# An antibody Fv against a Bacillota excisionase family domain

The binder covered a largely helical, tyrosine-rich face of an excisionase family DNA-binding domain-containing protein from Bacillota, along with neighboring loops. All structures and outcomes here came from computer prediction, and none from an assay.

Target sequence: MSVPYINYKQLEEFYTIKGTCELFEMSKSELKAACEKYNVQPRQNEIGVYGFVKYDICRLHNLLYYEGRNHDSDVREEDPWA

Starting Fv: VH: QVQLQESGAEVMKPGASVKISCKATGYSITRYPLEWVKQRPGHGLEWIGEIKVGNGEQYYNEKFKGKATFTADTSSNTAYMQLSSLTSEDSAVYYCARLPHLELYWGQGTTLTVSS VL: DIELTQSPATLSVTPGDSVSLSCRASQSIYDFLHWYQQKSHESPRLLIKYATELESGIPSRFSGSGSGTDFTLSINSVETEDFGMYFCQQFMDPLLTFGGGTKLEIK

Co-folded model of the target and the binder:
């Protein structure tokens, strides 16, 4: 699976985990796997909500965009619920 | 052990078309985007565009829309760029490459000379 | 389009000199910038990734610094094999762009 094109200039300064999943068109488990692979940790904003700052969004997206397809198989094939 | 091998130098007349090949070894061309880059003396490096062979998506620099066309043949693990309606401004070295990635690879370059 | 402006266009030095090459972006690109070396008749070679990270196998006399809009490639004690062209490349925008290059030549 690959992430969609994103115009980084139009990004907000912070995205929740849910917002990042919507932005990247991926599930929470796919996003978690990508974060673990590239060592990008969610952080809390000033009101305690977990998410990612713009830099982390851009870096993670850049890595996923150029990686080619295939974190999709990890999520689907590693789902114990089949 | 990843290698991108481009086709040999070409000498073409104005108005013709040419097709440059880029054969990958050591990985499948469906796994990463493949970039095409033009280099002219005095003009530096210009990104022509990319193809994501795995899903068929293509993105072109606006300067090269109508000039360059990307295709690929997964059975031979080879990507192609066709340049049409050649002029002397198309004389350049053309690279295929994997950019920007943690492990970057460039082809050796294909020299195209367009002269009458 | 994100424009990269490299300066100077040509830098003439004697082996043993230390030099700095500049790359300036038209807008912030964070650290999404690579530096390449290109010798005559060769494809580009990656030197520095993400503005500051030395690529494996590149001599430690090369270093990169900067973020945002202003970036520098430094070569401490230039050696004869270092002469050639140097390019910066941004990847903040999927429409990839390169600087115009700096030619490092022997004085």
């Amino acid at each position: 699976m690959s992430v969609p094109y994103i115009n980084y200039k139009q990004l907000e300064e912070f995205y929740t985990i849910k917002g990042t999943c919507e932005l990247f068109e991926m599930s929470k488990s796919e996003l978690k796997a990508a974060c673990e692979k590239y060592n990008v940790q969610p952080r809390q904003n000033e009101i305690g909500v977990y998410g990612f700052v713009k830099y982390d969004i851009c870096r993670l997206h850049n890595l996923l965009y150029y990686e080619g397809r295939n974190h999709d198989s990890d999520v689907r094939e590693e789902d114990p619920w089949a | 052990q990843v290698q991108l091998q481009e086709s040999g130098a070409e000498v073409m007349k104005p108005g013709a078309s040419v097709k440059i090949s880029c054969k990958a070894t050591g990985y499948s061309i469906t796994r990463y985007p493949l970039e095409w880059v033009k280099q002219r003396p005095g003009h530096g490096l210009e990104w022509i565009g990319e193809i994501k062979v795995g899903n068929g998506e293509q993105y072109y620099n606006e300067k090269f829309k109508g000039k360059a066309t990307f295709t690929a043949d997964t059975s031979s693990n080879t990507a192609y760029m066709q340049l049409s309606s050649l002029t002397s401004e198309d004389s350049a070295v053309y690279y295929c490459a994997r950019l920007p990635h943690l492990e970057l690879y460039w082809g050796q370059g294909t020299t195209l000379t367009v002269s009458s | 389009d994100i424009e990269l402006t490299q300066s100077p266009a040509t830098l003439s030095v004697t082996p043993g000199d230390s030099v700095s090459l500049s790359c300036r972006a038209s807008q912030s690109i964070y650290d999404f910038l690579h530096w390449y070396q290109q010798k005559s008749h060769e494809s580009p070679r990656l030197l520095i990734k993400y503005a500051t990270e030395l690529e494996s196998g590149i001599p430690s006399r090369f270093s990169g610094s900067g973020s945002g809009t202003d970036f520098t490639l430094s070569i401490n004690s230039v050696e004869t094999e270092d002469f050639g062209m140097y390019f910066c490349q941004q990847f903040m925008d999927p429409l990839l762009t390169f600087g115009g290059g700096t030619k490092l030549e022997i004085k």

The prefixes H: and L: mark the binder's heavy and light chains, each numbered sequentially, and unprefixed residues belong to the target. Each mutant was built on and compared with the template, the best design up to that point.

In the starting model, the heavy chain lay mainly against the stretch from Leu63 to Gly68. The light chain covered the helix from Tyr55 to Asn62 and reached Tyr5, Tyr8 and Lys9 near the N-terminus.

## 1. H:R31Y and H:G54S

The predicted binding call for H:R31Y with H:G54S was no change, so neither was kept. In CDR-H1, H:Arg31 had made a backbone-to-backbone hydrogen bond with Gly68, whereas tyrosine only grazed Glu67 and Gly68. In CDR-H2, H:Gly54 had brushed Arg69, and serine found no lasting contact. This edge of the site appeared to contribute little.

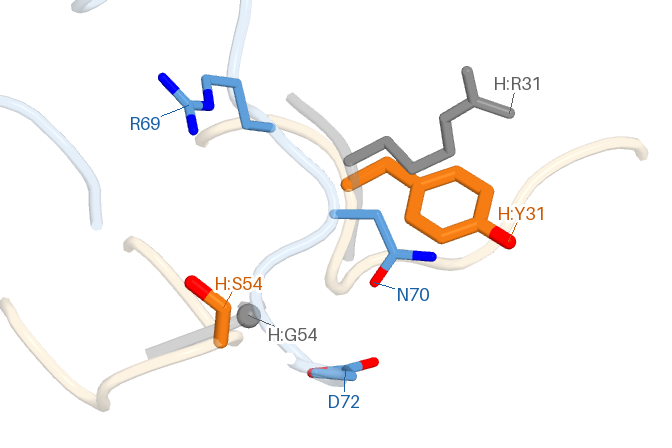
H:R31Y and H:G54S near Arg69, Asn70 and Asp72, with old side chains gray, new ones orange and target residues blue. Dashes in these pictures mark polar contacts in a single prediction; a bond that most other predictions lack is treated as absent in the text.

## 2. H:Y32L

Against the target, the H:Y32L mutant was predicted to perform worse than the template and was dropped. H:Tyr32 of CDR-H1 had rested against Glu67, but the leucine mutant could not be placed reliably. A flat ring may have supported that contact, or the loop itself, better than a branched side chain.

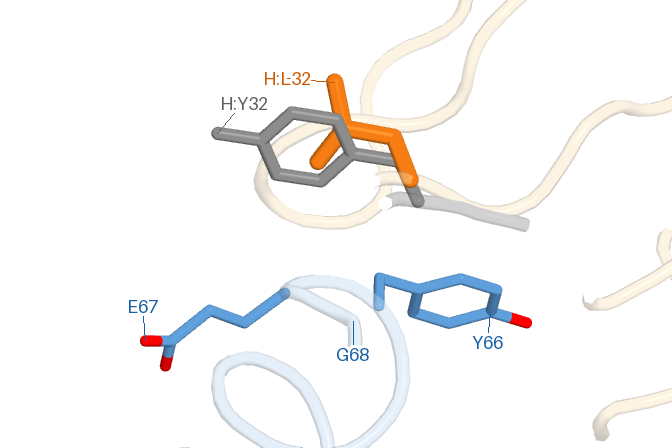
H:Y32L, laid onto the template's pose, with Tyr66, Glu67 and Gly68.

## 3. H:R31N

Predicted binding with H:R31N held, and the template stayed. Asparagine moved the backbone hydrogen bond from Gly68 to Arg69 and lay against that arginine, while L:Gln27 lost touch with Lys9. Backbone bonding needs no particular side chain, which may explain the tolerance here.

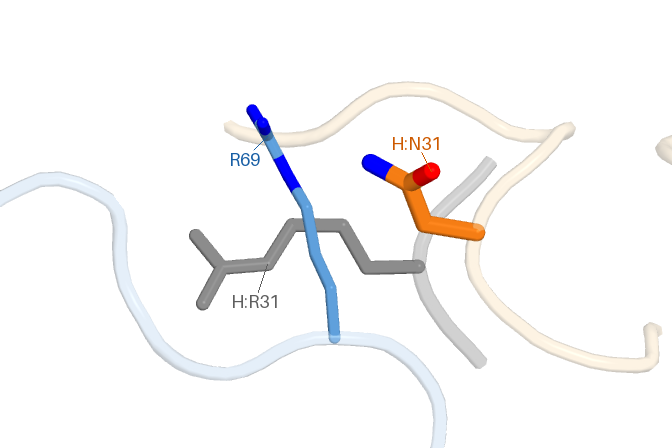
H:R31N beside Arg69.

## 4. L:Y30F

Relative to the template, L:Y30F made the modelled interaction neither stronger nor weaker and was not adopted. L:Tyr30 of CDR-L1 had leaned on Tyr55, and phenylalanine touched Lys54 and Cys58 as well. The hydroxyl seemed dispensable, and the wider contact brought no evident benefit.

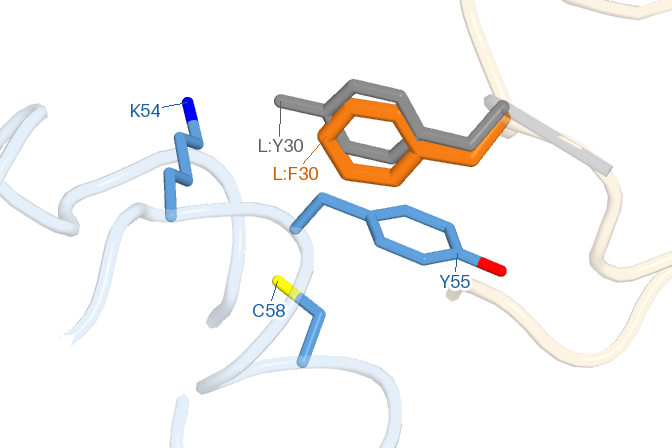
L:Y30F with Lys54, Tyr55 and Cys58.

## 5. H:T30K and L:Y30W

H:T30K and L:Y30W were evaluated together, and the computed call on binding was neutral, leaving the template unchanged. In CDR-H1, lysine lost the faint contact of H:Thr30 with Arg69. Tryptophan covered Lys54, Tyr55 and Cys58, as phenylalanine had. H:Pro33 and H:Lys52 gained contact with Tyr65, and L:Tyr50 with Leu63, but L:Gln27 left Lys9 and L:Met92 left Tyr8. Light-chain position 30 apparently had room for rings of different sizes.

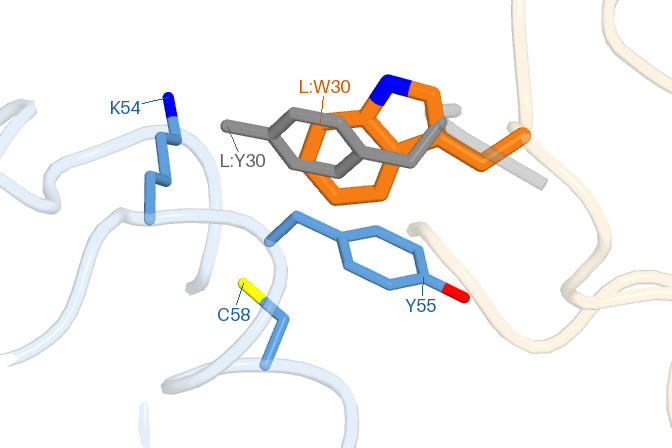
L:Y30W with Lys54, Tyr55 and Cys58.

## 6. L:F91Q and L:M92Y

With L:F91Q and L:M92Y in CDR-L3, the complex was expected to be more stable, and this mutant became the template. L:Phe91 had lain against Asn62 and bonded to it through the backbone. Glutamine kept that bond, added a side-chain hydrogen bond to Asn62 and reached Tyr66. L:Tyr92 took over methionine's contact with Tyr8.

Elsewhere, L:Glu53 formed a salt bridge with Arg59, L:Tyr50 met Asn62 and H:Lys52 met Tyr65, while H:Pro100 left Tyr66 and L:Gln27 left Lys9. Pairing an amide with Asn62 and a ring with Tyr8 made chemical sense, but the two contributions could not be separated.

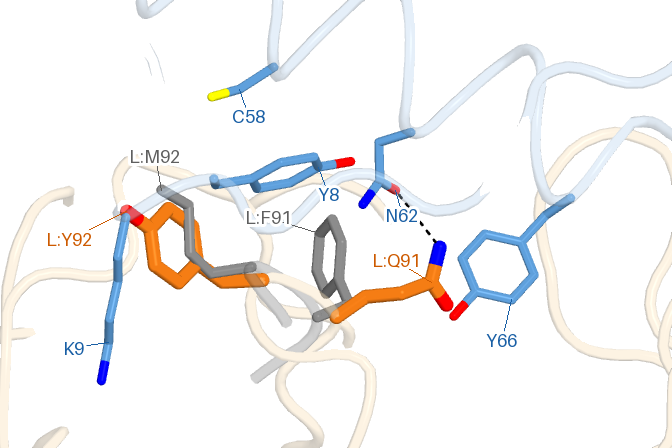
L:F91Q and L:M92Y with Tyr8, Lys9, Cys58, Asn62 and Tyr66.

## 7. L:Q91N

The predicted binding call for L:Q91N was a gain, and the swap was carried forward. Asparagine preserved glutamine's hydrogen bonding to Asn62 and its contact with Tyr66. Nearby, L:Phe32 came against Asn62 and L:Asp93 against Lys9. An amide shorter by one methylene may have let the light-chain loops settle closer.

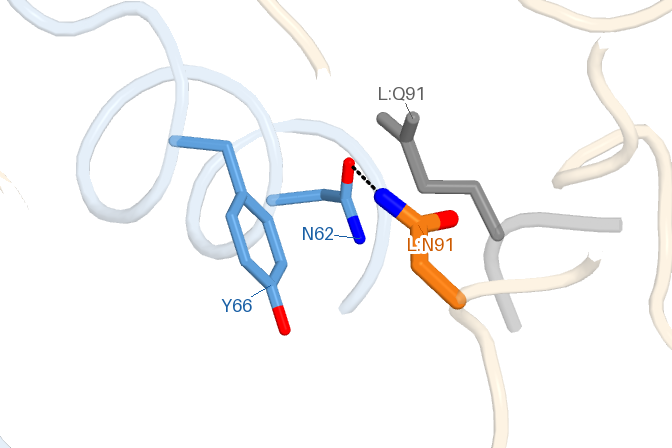
L:Q91N with Asn62 and Tyr66.

## 8. L:F32W

The L:F32W mutant was predicted to perform far worse against the target than the template and was discarded. L:Phe32 of CDR-L1 had nestled among Tyr8, Cys58, Arg59 and Asn62. With tryptophan, no dependable binding arrangement emerged. The larger indole probably did not fit this enclosed spot.

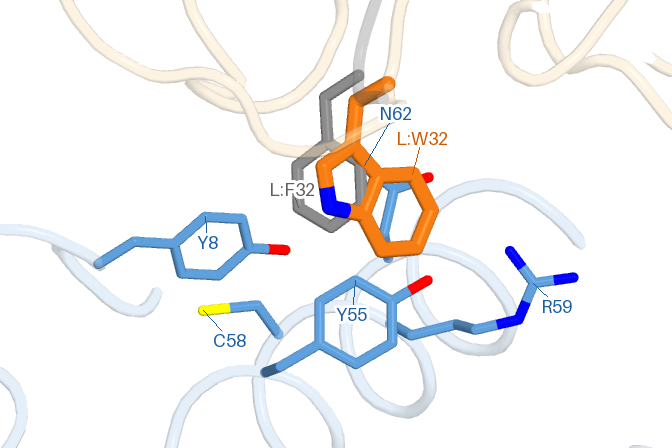
L:F32W with Tyr8, Tyr55, Cys58, Arg59 and Asn62.

## 9. H:H101R and L:F32V

Predicted binding with H:H101R and L:F32V worsened sharply, and neither was kept. H:His101 of CDR-H3 had rested on Glu67, and L:Phe32 had filled the spot between Tyr8 and the helix. The mutant's placement was too uncertain to read new contacts. Valine may have been too small to replace the ring, or arginine too long for its position, and either could have been responsible.

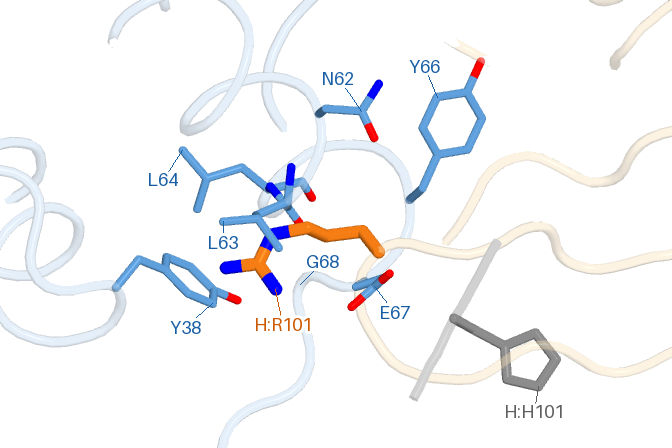
H:H101R, laid onto the template's pose, with Tyr38, Leu63, Tyr66, Glu67 and neighboring target residues.

## 10. L:P94K

L:P94K made the modelled interaction stronger than the template's and was adopted. L:Pro94 of CDR-L3 had sat against Tyr5. Lysine retained that contact and added a hydrogen bond to Tyr65. Unlike proline, it could both lie along a ring and donate hydrogen bonds, which plausibly suited this pair of tyrosines.

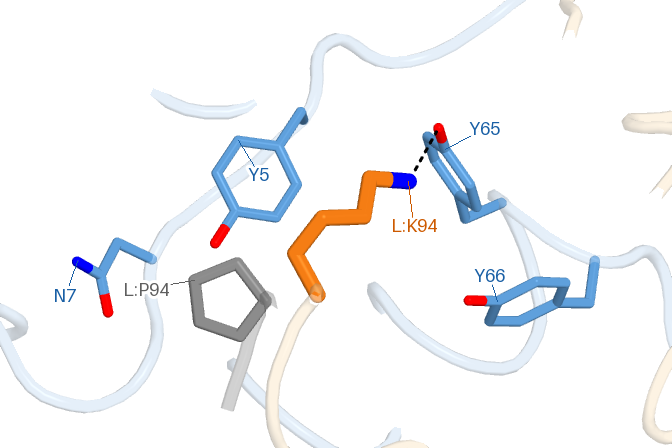
L:P94K with Tyr5, Asn7, Tyr65 and Tyr66.

## 11. L:N91T and L:D93P

L:N91T and L:D93P were assessed as a pair, and the computed call on binding was strongly unfavorable, so the template stood. Threonine reproduced asparagine's contacts with Asn62 and Tyr66. Proline gave up the salt bridge from L:Asp93 to Lys9, instead bonding to Tyr5 through its backbone and touching Tyr8 and Tyr66. L:Leu96 also reached Tyr66, but L:Lys94 lost its bond to Tyr65. Branching at threonine or rigidity at proline may have distorted CDR-L3, though neither was isolated.

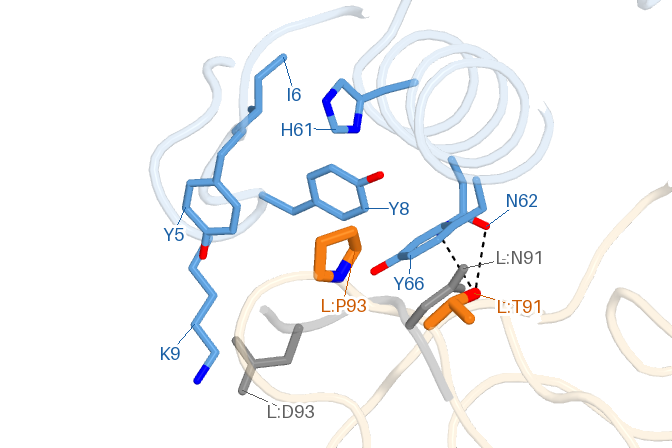
L:N91T and L:D93P with Tyr5, Tyr8, Lys9, Asn62, Tyr66 and neighboring target residues.

## 12. H:P100A and H:H101P

Once the binder acquired H:P100A and H:H101P in CDR-H3, the complex was expected to be more stable, and the pair entered the template. H:Ala100 touched Glu67 in addition to Tyr66, which proline had already met. H:Pro101 only skimmed those residues, as histidine had. The larger change was at H:Leu102, which now pressed against Leu63 and Glu67 and made a backbone hydrogen bond to Glu67. Shifting the proline by one position probably reshaped the loop to fit the end of the helix.

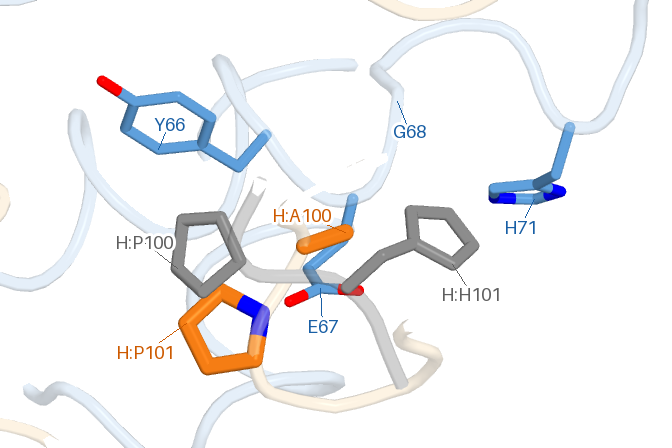
H:P100A and H:H101P with Tyr66, Glu67, Gly68 and His71.

## 13. L:F32A

The predicted binding call for L:F32A was a large loss, and phenylalanine was retained. Alanine sustained none of the ring's contacts with Tyr8, Cys58, Arg59 and Asn62. L:Tyr50 also stopped resting on Asn62, and L:Lys94 lost its bond to Tyr65. Taken with the tryptophan and valine mutants, this suggested a pocket closely matched to a phenyl ring.

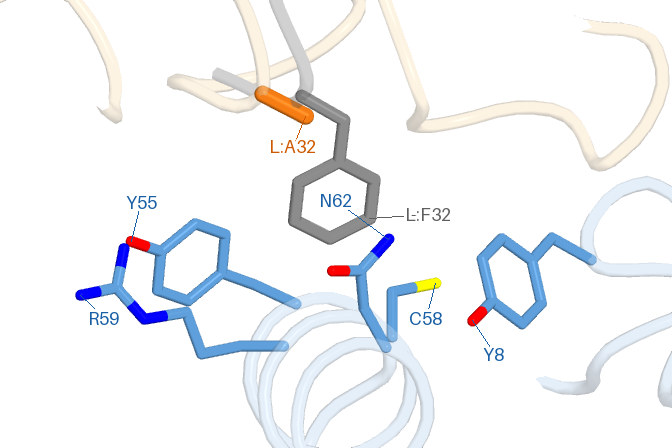
L:F32A with Tyr8, Tyr55, Cys58, Arg59 and Asn62.

## 14. L:Y50L and L:N91T

The mutant carrying L:Y50L and L:N91T was predicted to perform far worse than the template and was set aside. L:Tyr50 of CDR-L2 had spanned Arg59, Asn62 and Leu63 and hydrogen-bonded to Asn62, whereas leucine reached only Leu63. Threonine again matched asparagine's contacts. H:Pro101 settled against Leu63 and Tyr66, but H:Leu102 and H:Glu103 lost their backbone bonds to Glu67, and H:Lys52 its bond to Ser2. Losing the tyrosine's ring and hydroxyl was a plausible cause, yet L:N91T had now appeared in two large losses and remained suspect too.

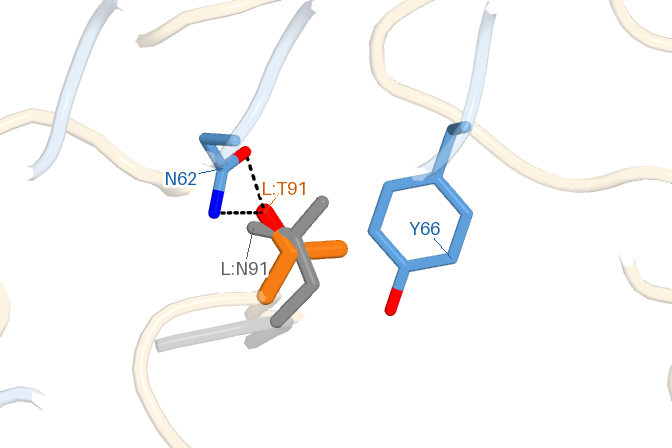
L:N91T with Asn62 and Tyr66.

## 15. L:D93K and L:K94H

Predicted binding with L:D93K and L:K94H held, and the template was left as it was. L:Asp93 had only brushed Tyr5 and Lys9 in this template, and lysine brushed just Tyr5. L:His94 stayed against Tyr5, trading the hydrogen bond to Tyr65 for a backbone bond to Tyr5. Neither the negative charge nor that particular bond to Tyr65 seemed essential.

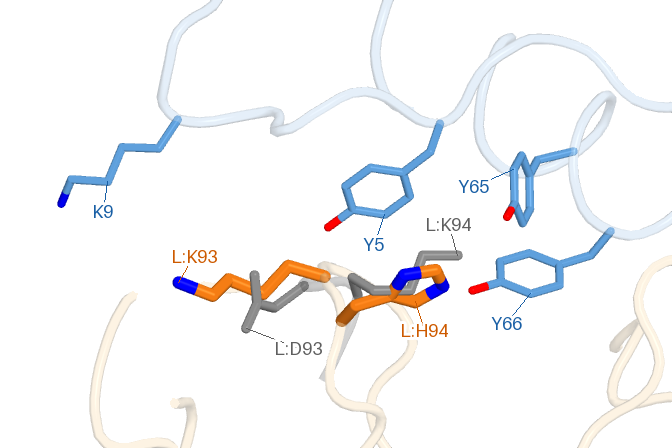
L:D93K and L:K94H with Tyr5, Lys9, Tyr65 and Tyr66.

## The best design and what the target wanted

The best design was mutant 12, which differed from the start by H:P100A, H:H101P, L:F91N, L:M92Y and L:P94K. It had a confidently modelled interface and was predicted to bind far better than the starting Fv.

Final Fv: VH: QVQLQESGAEVMKPGASVKISCKATGYSITRYPLEWVKQRPGHGLEWIGEIKVGNGEQYYNEKFKGKATFTADTSSNTAYMQLSSLTSEDSAVYYCARLAPLELYWGQGTTLTVSS VL: DIELTQSPATLSVTPGDSVSLSCRASQSIYDFLHWYQQKSHESPRLLIKYATELESGIPSRFSGSGSGTDFTLSINSVETEDFGMYFCQQNYDKLLTFGGGTKLEIK

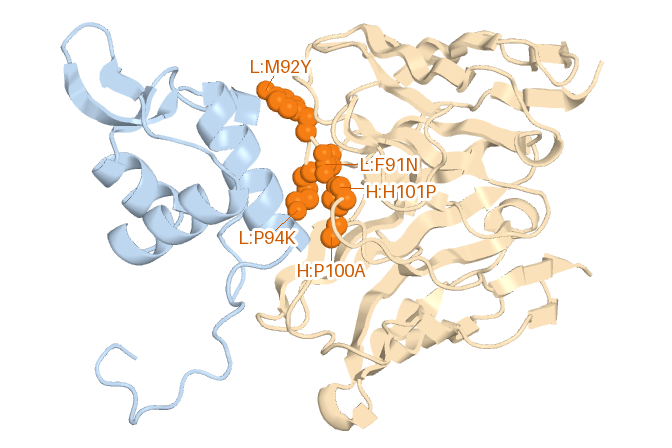
The whole final complex, with the target pale blue, the binder pale orange and side chains that differ from the start as orange spheres.

The predictions favored a close fit around Asn62: L:Phe32 in the pocket formed with Tyr8, Cys58 and Arg59, a short amide at L:Asn91, and probably the ring and hydroxyl of L:Tyr50. Toward the N-terminus, the favored design placed L:Tyr92 against Tyr8 and a hydrogen-bond donor, L:Lys94, beside Tyr5 and Tyr65. At the end of the helix, the models preferred H:Tyr32 against Glu67, and H:Ala100 followed by H:Pro101, with H:Leu102 covering Tyr38 and Leu63 and the loop's backbone bonding to Glu67.

The bonds from H:Glu50 to Tyr65, L:Asp31 to Tyr55 and L:Glu53 to Arg59 also featured in the final model, though those residues were never swapped. Heavy-chain position 31 was tolerant, and light-chain position 30 accepted each aromatic tried.

The predictions argued most clearly against enlarging or shrinking L:Phe32 and against replacing H:Tyr32 with leucine. L:N91T, L:D93P, L:Y50L and H:H101R also warranted caution, although each was seen only alongside another swap.